A binder for this site on an Erwiniaceae endonuclease faces a mixed chemical problem: it must cover exposed aromatic side chains while accommodating nearby backbone polar groups and positive charges. The starting design is a helical minibinder of 93 residues. All structures and binding outcomes here are computed, with no experimental measurement behind them.

Target sequence: MGKYYYVNTKAGSAGVYRVHTAHCPSLPSLNDRFFLGTFYAPLDAIKQARKYYAYAEGCKTCCPQRKNKEKIIKNQSVTTIMPSC

Starting binder sequence: SELARARLMARDRFERMRPVLQAPEIKELMLRSLRETREHGRPMSARDREELLRLMLKNGYSRDDAREFYPFIEQLQAEPLVRDAFMERVRNQ

In silico complex, binder last:
């Protein structure tokens, strides 16, 4: 199912607020994190965190963003790009 | 600002939990527990957590539906600005 995600409430160096899963070895203490909710993918949790912190990014350990595209079955989006009017 | 962020966090949480909070006994339990944290520094007790689960099940929610509430309540009790904004929204509904 989905996983619980948290965001640091204190920025790291460079002003970035990191997003973690609940089991991340780097998960901050209760007073230094905010529960984002349940998400199936790190990007969804990061989007939620960016509503609160403009410079929110995934933790490199537990939220490997874009670097885990190796098993992305080709984009299934059959999108009709033609404008209708 | 920190207050504006807290209000946004509280709004998003309230909207996510709005259906559950329509049950009067759940609403009353949540407000009482959060008030005790605000006024006395007490976190939600194990008894209140068990009662919340019971009430959610009674109102047709699953254990999985209830599971997300516990970390959210824990965070509300750790974040006074978010907690107070959340309580205000619950009272005004």
């Amino acid at each position: 199912m989905g996983k619980y995600y948290y965001v640091n409430t204190k920025a790291g160096s460079a002003g970035v607020y990191r997003v973690h899963t609940a089991h991340c070895p780097s998960l901050p203490s209760l007073n230094d994190r905010f529960f984002l909710g349940t998400f199936y993918a790190p990007l969804d949790a990061i989007k939620q965190a960016r509503k609160y912190y403009a410079y929110a990014e995934g933790c490199k350990t537990c939220c490997p963003q874009r670097k885990n595209k190796e098993k992305i079955i080709k984009n299934q989006s059959v999108t009709t790009i033609m404008p209708s009017c | 600002s920190e207050l504006a962020r807290a209000r946004l966090m509280a709004r998003d949480r309230f909207e996510r939990m709005r259906p559950v909070l329509q049950a009067p006994e759940i609403k009353e339990l949540m407000l009482r527990s959060l008030r005790e944290t605000r006024e006395h520094g007490r976190p939600m007790s194990a008894r209140d957590r068990e009662e919340l689960l019971r009430l959610m099940l009674k109102n047709g929610y699953s254990r999985d539906d209830a599971r997300e509430f516990y970390p959210f309540i824990e965070q509300l009790q750790a974040e006074p600005l978010v907690r107070d904004a959340f309580m205000e929204r619950v009272r005004n509904q």

Binder helix 1 faces target Phe34 and the region around Tyr52, while helix 4 lies across target Tyr4, Leu30 and Phe35. Every substitution is made in the binder, and each variant is compared with the parent, the best design up to that point.

## Variant 1: position 75

Arginine goes in place of Gln75, which hydrogen-bonds to the backbone of target Leu30 and Phe34 and lies against residues 33 to 35. The resulting binder is predicted to grip far less firmly than the parent. No reliable complex emerges. A longer, positive side chain probably fits poorly beside target Arg33.

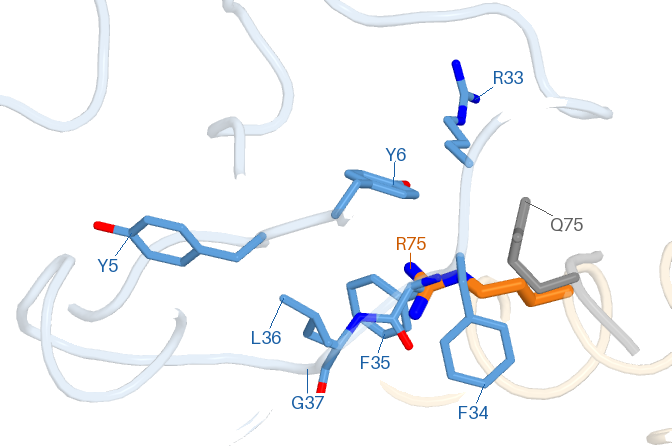
Arginine in place of Gln75, overlaid on the parent pose near target Arg33, Phe34 and Phe35, with the old side chain gray, the new one orange and target residues blue. In every panel, a dashed line is a polar contact in that particular model; the text goes by what most predictions agree on, which may be fewer bonds.

## Variant 2: position 16

This variant has tryptophan in place of Arg16, a helix 1 residue with no consistent target contact. Predicted binding goes down. Trp16 reaches target Phe35, but binder Arg5 loses its hydrogen bond to target Tyr52 and binder Arg13 leaves target Phe34. Despite gains elsewhere, the bulky ring may unsettle helix 1.

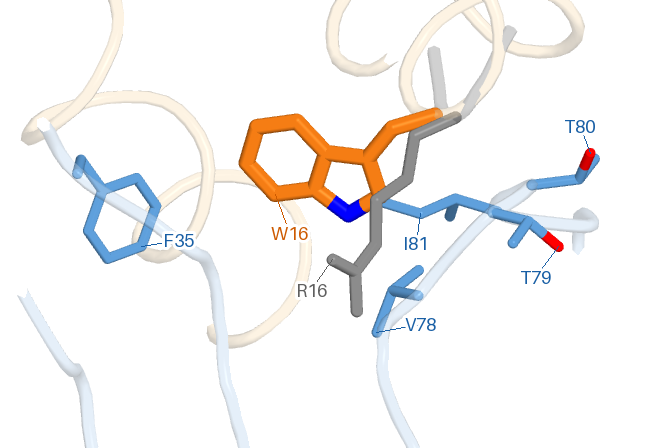
Tryptophan in place of Arg16, with the parent overlaid on the new pose near target Phe35 and Ile81.

## Variant 3: position 16

Phenylalanine is tested in place of the same unengaged Arg16. The modelled interaction is strongly disfavored, and the binder has no convincing placement. Both aromatics appear unsuitable here, though the contacts do not explain why the smaller fares worse.

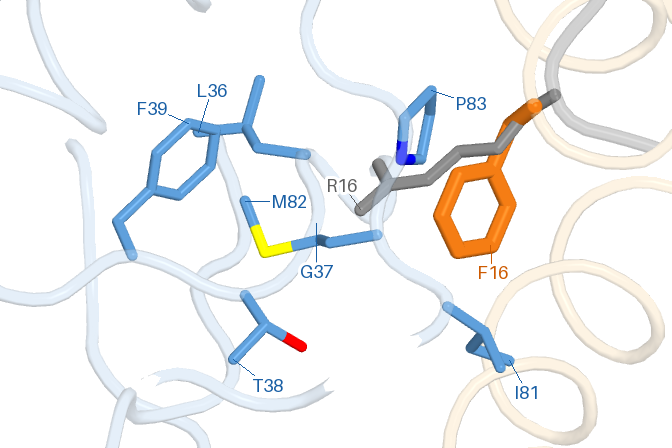
Phenylalanine in place of Arg16, near target Leu36, Gly37 and Thr38.

## Variant 4: position 67

Proline goes in place of Arg67, whose backbone hydrogen-bonds to target Tyr4. Predicted association is favored over the parent, and Pro67 is carried forward. The backbone bond survives, binder Asp12 gains a bond to target Gln48, and binder Ala78 meets target Asn31, although binder Arg13 loses its bond to target Phe35. Proline may stiffen this part of helix 4 in a useful geometry.

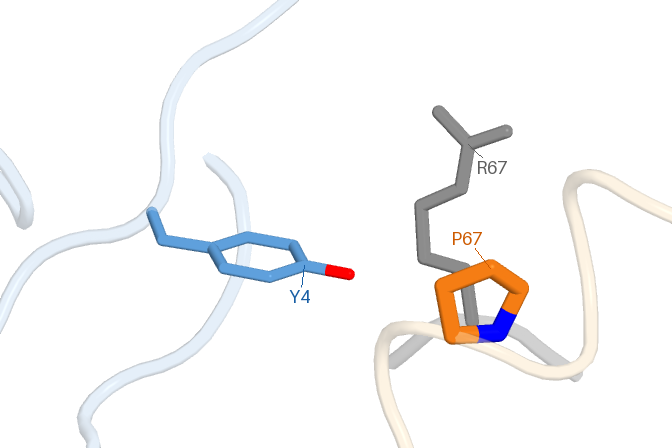
Proline in place of Arg67, beside target Tyr4.

## Variant 5: positions 16 and 71

Lysine in place of Arg16 is paired with asparagine in place of Pro71. Arg16 now grazes target Gly37 and Thr38, while Pro71 rests on target Tyr4 and Phe35. The pair yields a much weaker predicted grip, with no dependable pose. Losing a nonpolar contact with two rings is a plausible cause, but the lysine may contribute.

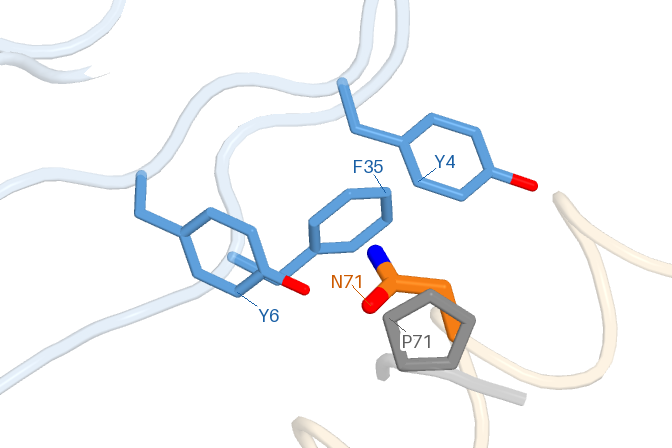
Asparagine in place of Pro71, overlaid on the parent pose near target Tyr4, Tyr6 and Phe35.

## Variant 6: positions 68 and 75

Aspartate in place of Glu68 accompanies glutamate in place of Gln75. Glu68 contacts target Tyr4 and Phe35, and Gln75 bonds to the backbone of target Leu30, Arg33 and Phe35. Computed binding falls sharply, leaving the pose uncertain. Glutamate lacks the amide that donates hydrogen bonds to backbone carbonyls, a likely cost, although the shortening at 68 is not separately tested.

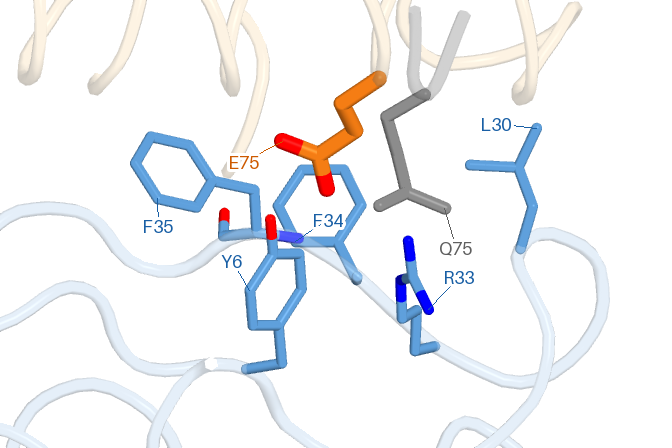
Glutamate in place of Gln75, overlaid on the parent pose near target Leu30, Arg33 and Phe35.

## Variant 7: position 13

Histidine stands in place of Arg13, which lies against target Phe35 and bonds to the backbone of target Leu36. The interaction is predicted to strengthen, so His13 joins the parent. It touches both target Phe34 and Phe35 and bonds to the Phe35 backbone, while binder Arg16 takes over the Leu36 bond. A compact polar ring seems suited to a spot offering both aromatic surface and exposed backbone.

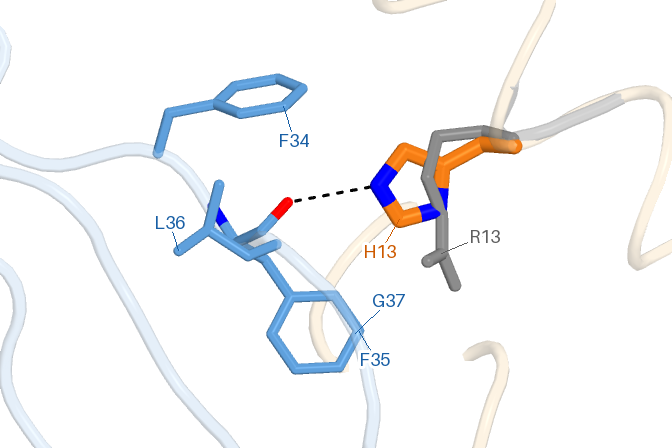
Histidine in place of Arg13, beside target Phe34, Phe35 and Leu36.

## Variant 8: positions 9 and 68

This variant carries glutamate in place of Met9 and lysine in place of Glu68. Met9 nestles among target Phe34, Tyr52 and Tyr53, whereas Glu68 now only brushes the target. Predicted association is heavily disfavored, and no trustworthy complex forms. Burying a carboxylate among aromatics is probably costly, but the charge reversal at 68 could also matter.

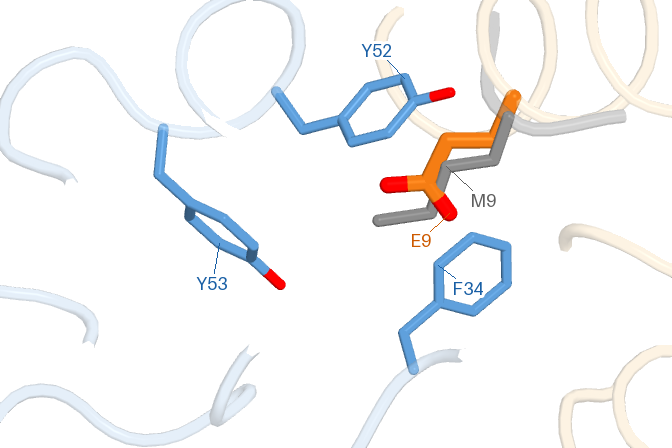
Glutamate in place of Met9, overlaid on the parent pose near target Phe34, Tyr52 and Tyr53.

## Variant 9: position 12

Tyrosine goes in place of Asp12, which hydrogen-bonds to target Gln48 and Tyr52 and forms a salt bridge with target Lys51. This binder is expected to hold far less firmly and finds no clear pose. A large neutral ring presumably cannot reproduce the carboxylate's polar network.

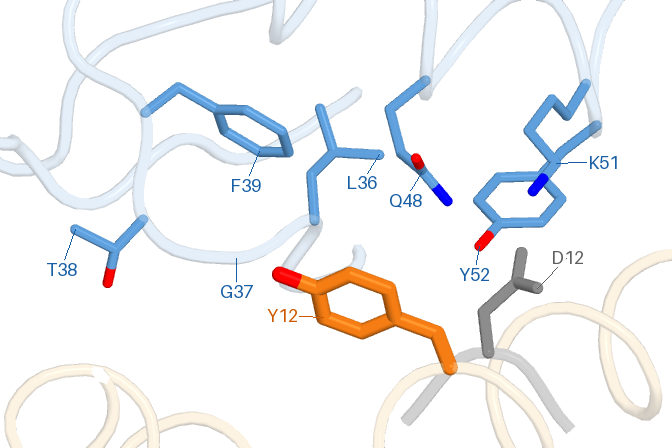
Tyrosine in place of Asp12, overlaid on the parent pose near target Gln48, Lys51 and Tyr52.

## Variant 10: position 71

Serine is introduced in place of Pro71, the residue resting on target Tyr4 and Phe35. Predicted binding drops steeply, with no reliable pose. This single substitution shows that the position matters by itself, probably because the target rings need a nonpolar partner and perhaps because proline shapes the helix.

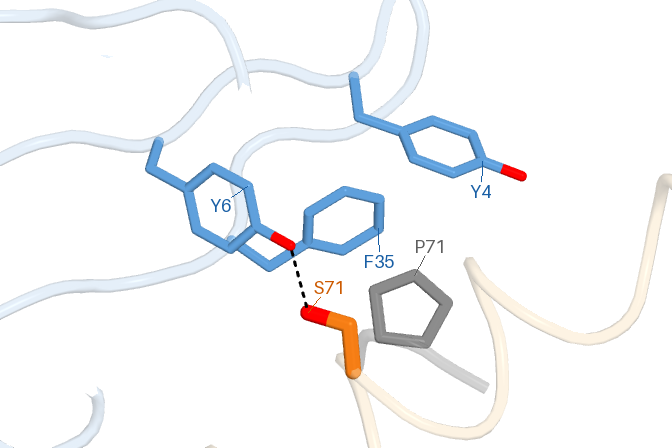
Serine in place of Pro71, near target Tyr4, Tyr6 and Phe35.

## Variant 11: positions 68 and 79

Asparagine in place of Glu68 comes with phenylalanine in place of Glu79. Both glutamates make only marginal contact, the first with target Tyr4, Phe35 and Thr38, the second with target Thr9, Arg33 and Phe34. The modelled interaction is favored, and both substitutions are retained. Asn68 lies against target Phe35 and bonds to the side chain and backbone of target Thr38. Phe79, in a loop, settles onto the three residues that Glu79 skimmed. Closer contact at both sites probably outweighs several losses elsewhere, but neither substitution can be credited alone.

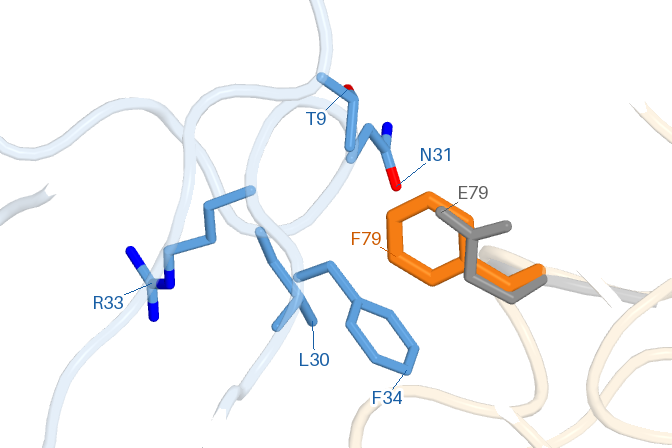
Phenylalanine in place of Glu79, beside target Thr9, Arg33 and Phe34.

## Variant 12: position 74

Glutamine goes in place of Glu74, which leans on target Leu30. Predicted association is on par with the parent, which stays unchanged. Gln74 makes the same contact, suggesting that the charge matters little here.

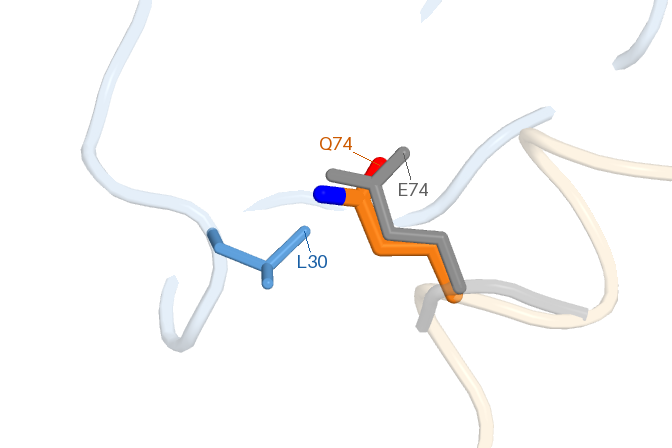
Glutamine in place of Glu74, beside target Leu30.

## Variant 13: positions 5 and 12

Leucine in place of Arg5 is combined with glutamate in place of Asp12. Arg5 covers target Tyr52 and Tyr53 and bonds to the Tyr52 backbone, while Asp12 bonds to target Gln48 and Tyr52. The binder is predicted to grip about as firmly, and the parent is kept. Leu5 still covers both tyrosines. Glu12 keeps the Gln48 bond, touches Tyr52 and forms a salt bridge with target Lys51, which may offset the two lost hydrogen bonds.

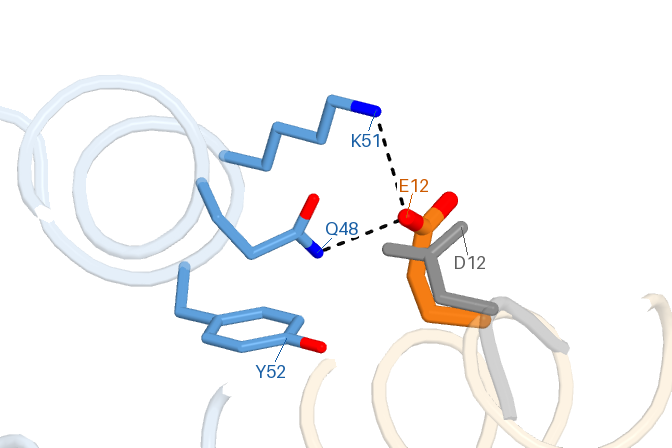
Glutamate in place of Asp12, beside target Gln48, Lys51 and Tyr52.

## Variant 14: positions 79 and 82

This variant has glutamate in place of Phe79 and leucine in place of Val82. Both original residues touch target Phe34, and Phe79 also covers target Thr9 and Arg33. Computed binding is far lower. Leu82 still meets Phe34, but Glu79 merely grazes target Leu30. The vacated patch is the likelier cause, though the larger leucine may share responsibility.

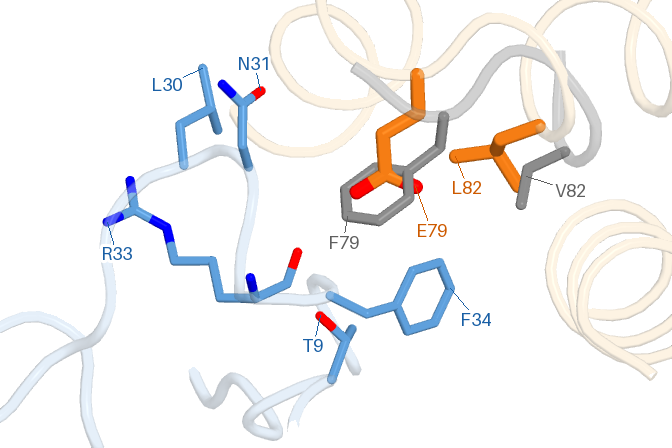
Glutamate in place of Phe79 and leucine in place of Val82, near target Thr9, Leu30, Arg33 and Phe34.

## Variant 15: positions 68 and 71

Glutamine in place of Asn68 accompanies aspartate in place of Pro71. Asn68 bonds to target Thr38, Pro71 rests on target Tyr4, and both touch target Phe35. The predicted interaction is strongly disfavored. Gln68 trades the Thr38 bonds for one to Tyr4, while Asp71 bonds to target Tyr6 and forms a salt bridge with target Arg33. These gains apparently cannot offset the losses, which include proline's ring contacts and backbone bonds made by binder His13 and Pro67.

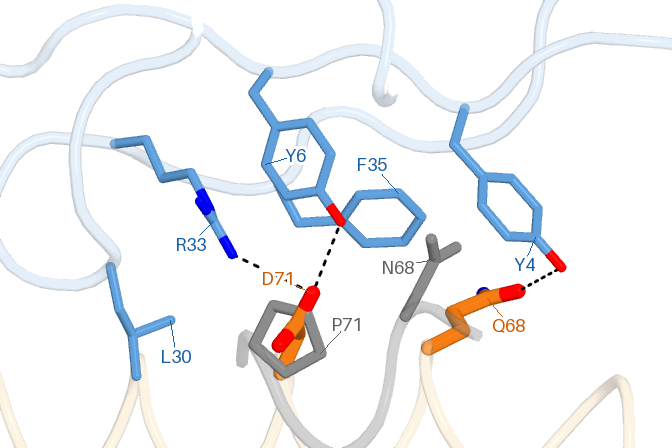
Glutamine in place of Asn68 and aspartate in place of Pro71, with the parent overlaid on the new pose near target Tyr4, Tyr6, Arg33 and Phe35.

## Variant 16: positions 13 and 71

Methionine goes in place of His13, and isoleucine in place of Pro71. His13 contacts target Phe34 and Phe35, including the Phe35 backbone, while Pro71 contacts target Tyr4 and Phe35. Predicted association is disfavored. Met13 keeps only Phe34. Ile71 retains both rings and adds target Tyr6, but binder Pro67 loses its bond to Tyr4. The setback is milder than in variants with polar residues at 71, consistent with a nonpolar preference, although either substitution could cause it.

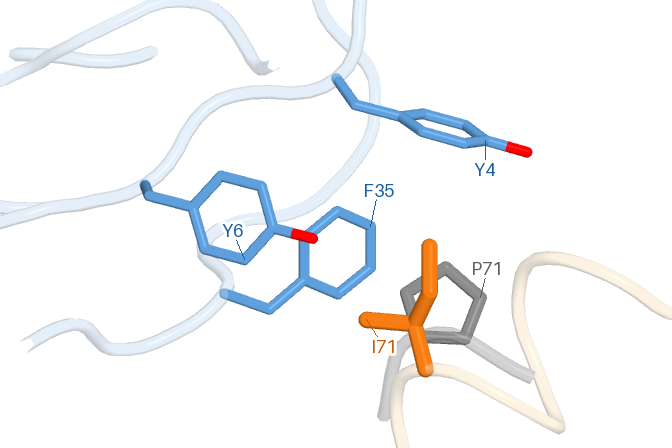
Isoleucine in place of Pro71, beside target Tyr4, Tyr6 and Phe35.

## Variant 17: position 9

Tyrosine is tested in place of Met9, which sits among target Phe34, Tyr52 and Tyr53. The predicted grip is about equal, and the parent is kept. Tyr9 touches target Phe34, Phe35 and Tyr52 and bonds to the Phe35 backbone. However, it leaves Tyr53, and binder His13 loses target Phe34, so gains and losses appear to cancel.

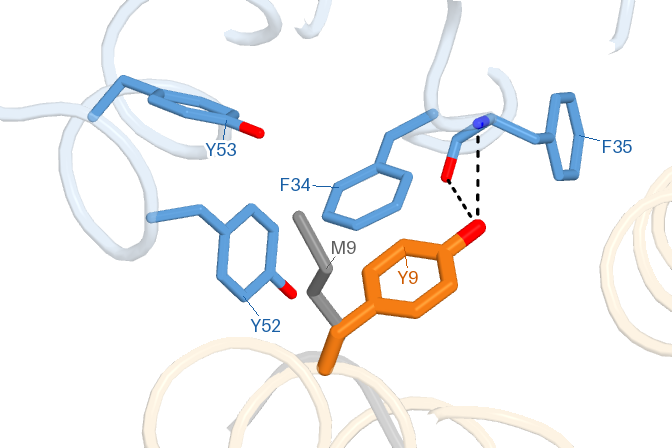
Tyrosine in place of Met9, among target Phe34, Phe35, Tyr52 and Tyr53.

## What the predictions favor

The best design is variant 11, carrying His13, Pro67, Asn68 and Phe79. It is predicted to bind far better than the starting design, with a confidently modelled interface.

Final binder sequence: SELARARLMARDHFERMRPVLQAPEIKELMLRSLRETREHGRPMSARDREELLRLMLKNGYSRDDAPNFYPFIEQLQAFPLVRDAFMERVRNQ

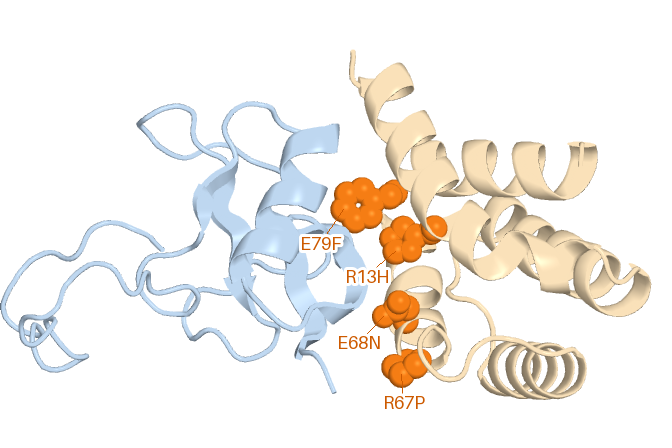
The final complex, with the target pale blue, the binder pale orange and side chains that differ from the start as orange spheres.

The predictions favor a binder that surrounds target Phe34 and Phe35 with largely nonpolar surface: methionine or tyrosine at binder position 9, proline at 71 and, on evidence from paired substitutions, phenylalanine at 79. Proline is also preferred to arginine at 67, beside target Tyr4. Uncharged polar side chains suit the exposed target backbone, with His13 and Gln75 bonding to target Phe35 and Asn68 to target Thr38. Position 12 favors a carboxylate facing target Gln48, Lys51 and Tyr52, while positions 5 and 74 appear more tolerant.

The predictions argue against aromatics at 12 and 16, polar residues at 71, and charge at 75 or, less certainly, at 9 and 79. Extra contacts, even a salt bridge, do not appear to help when they displace aromatic packing and backbone hydrogen bonds.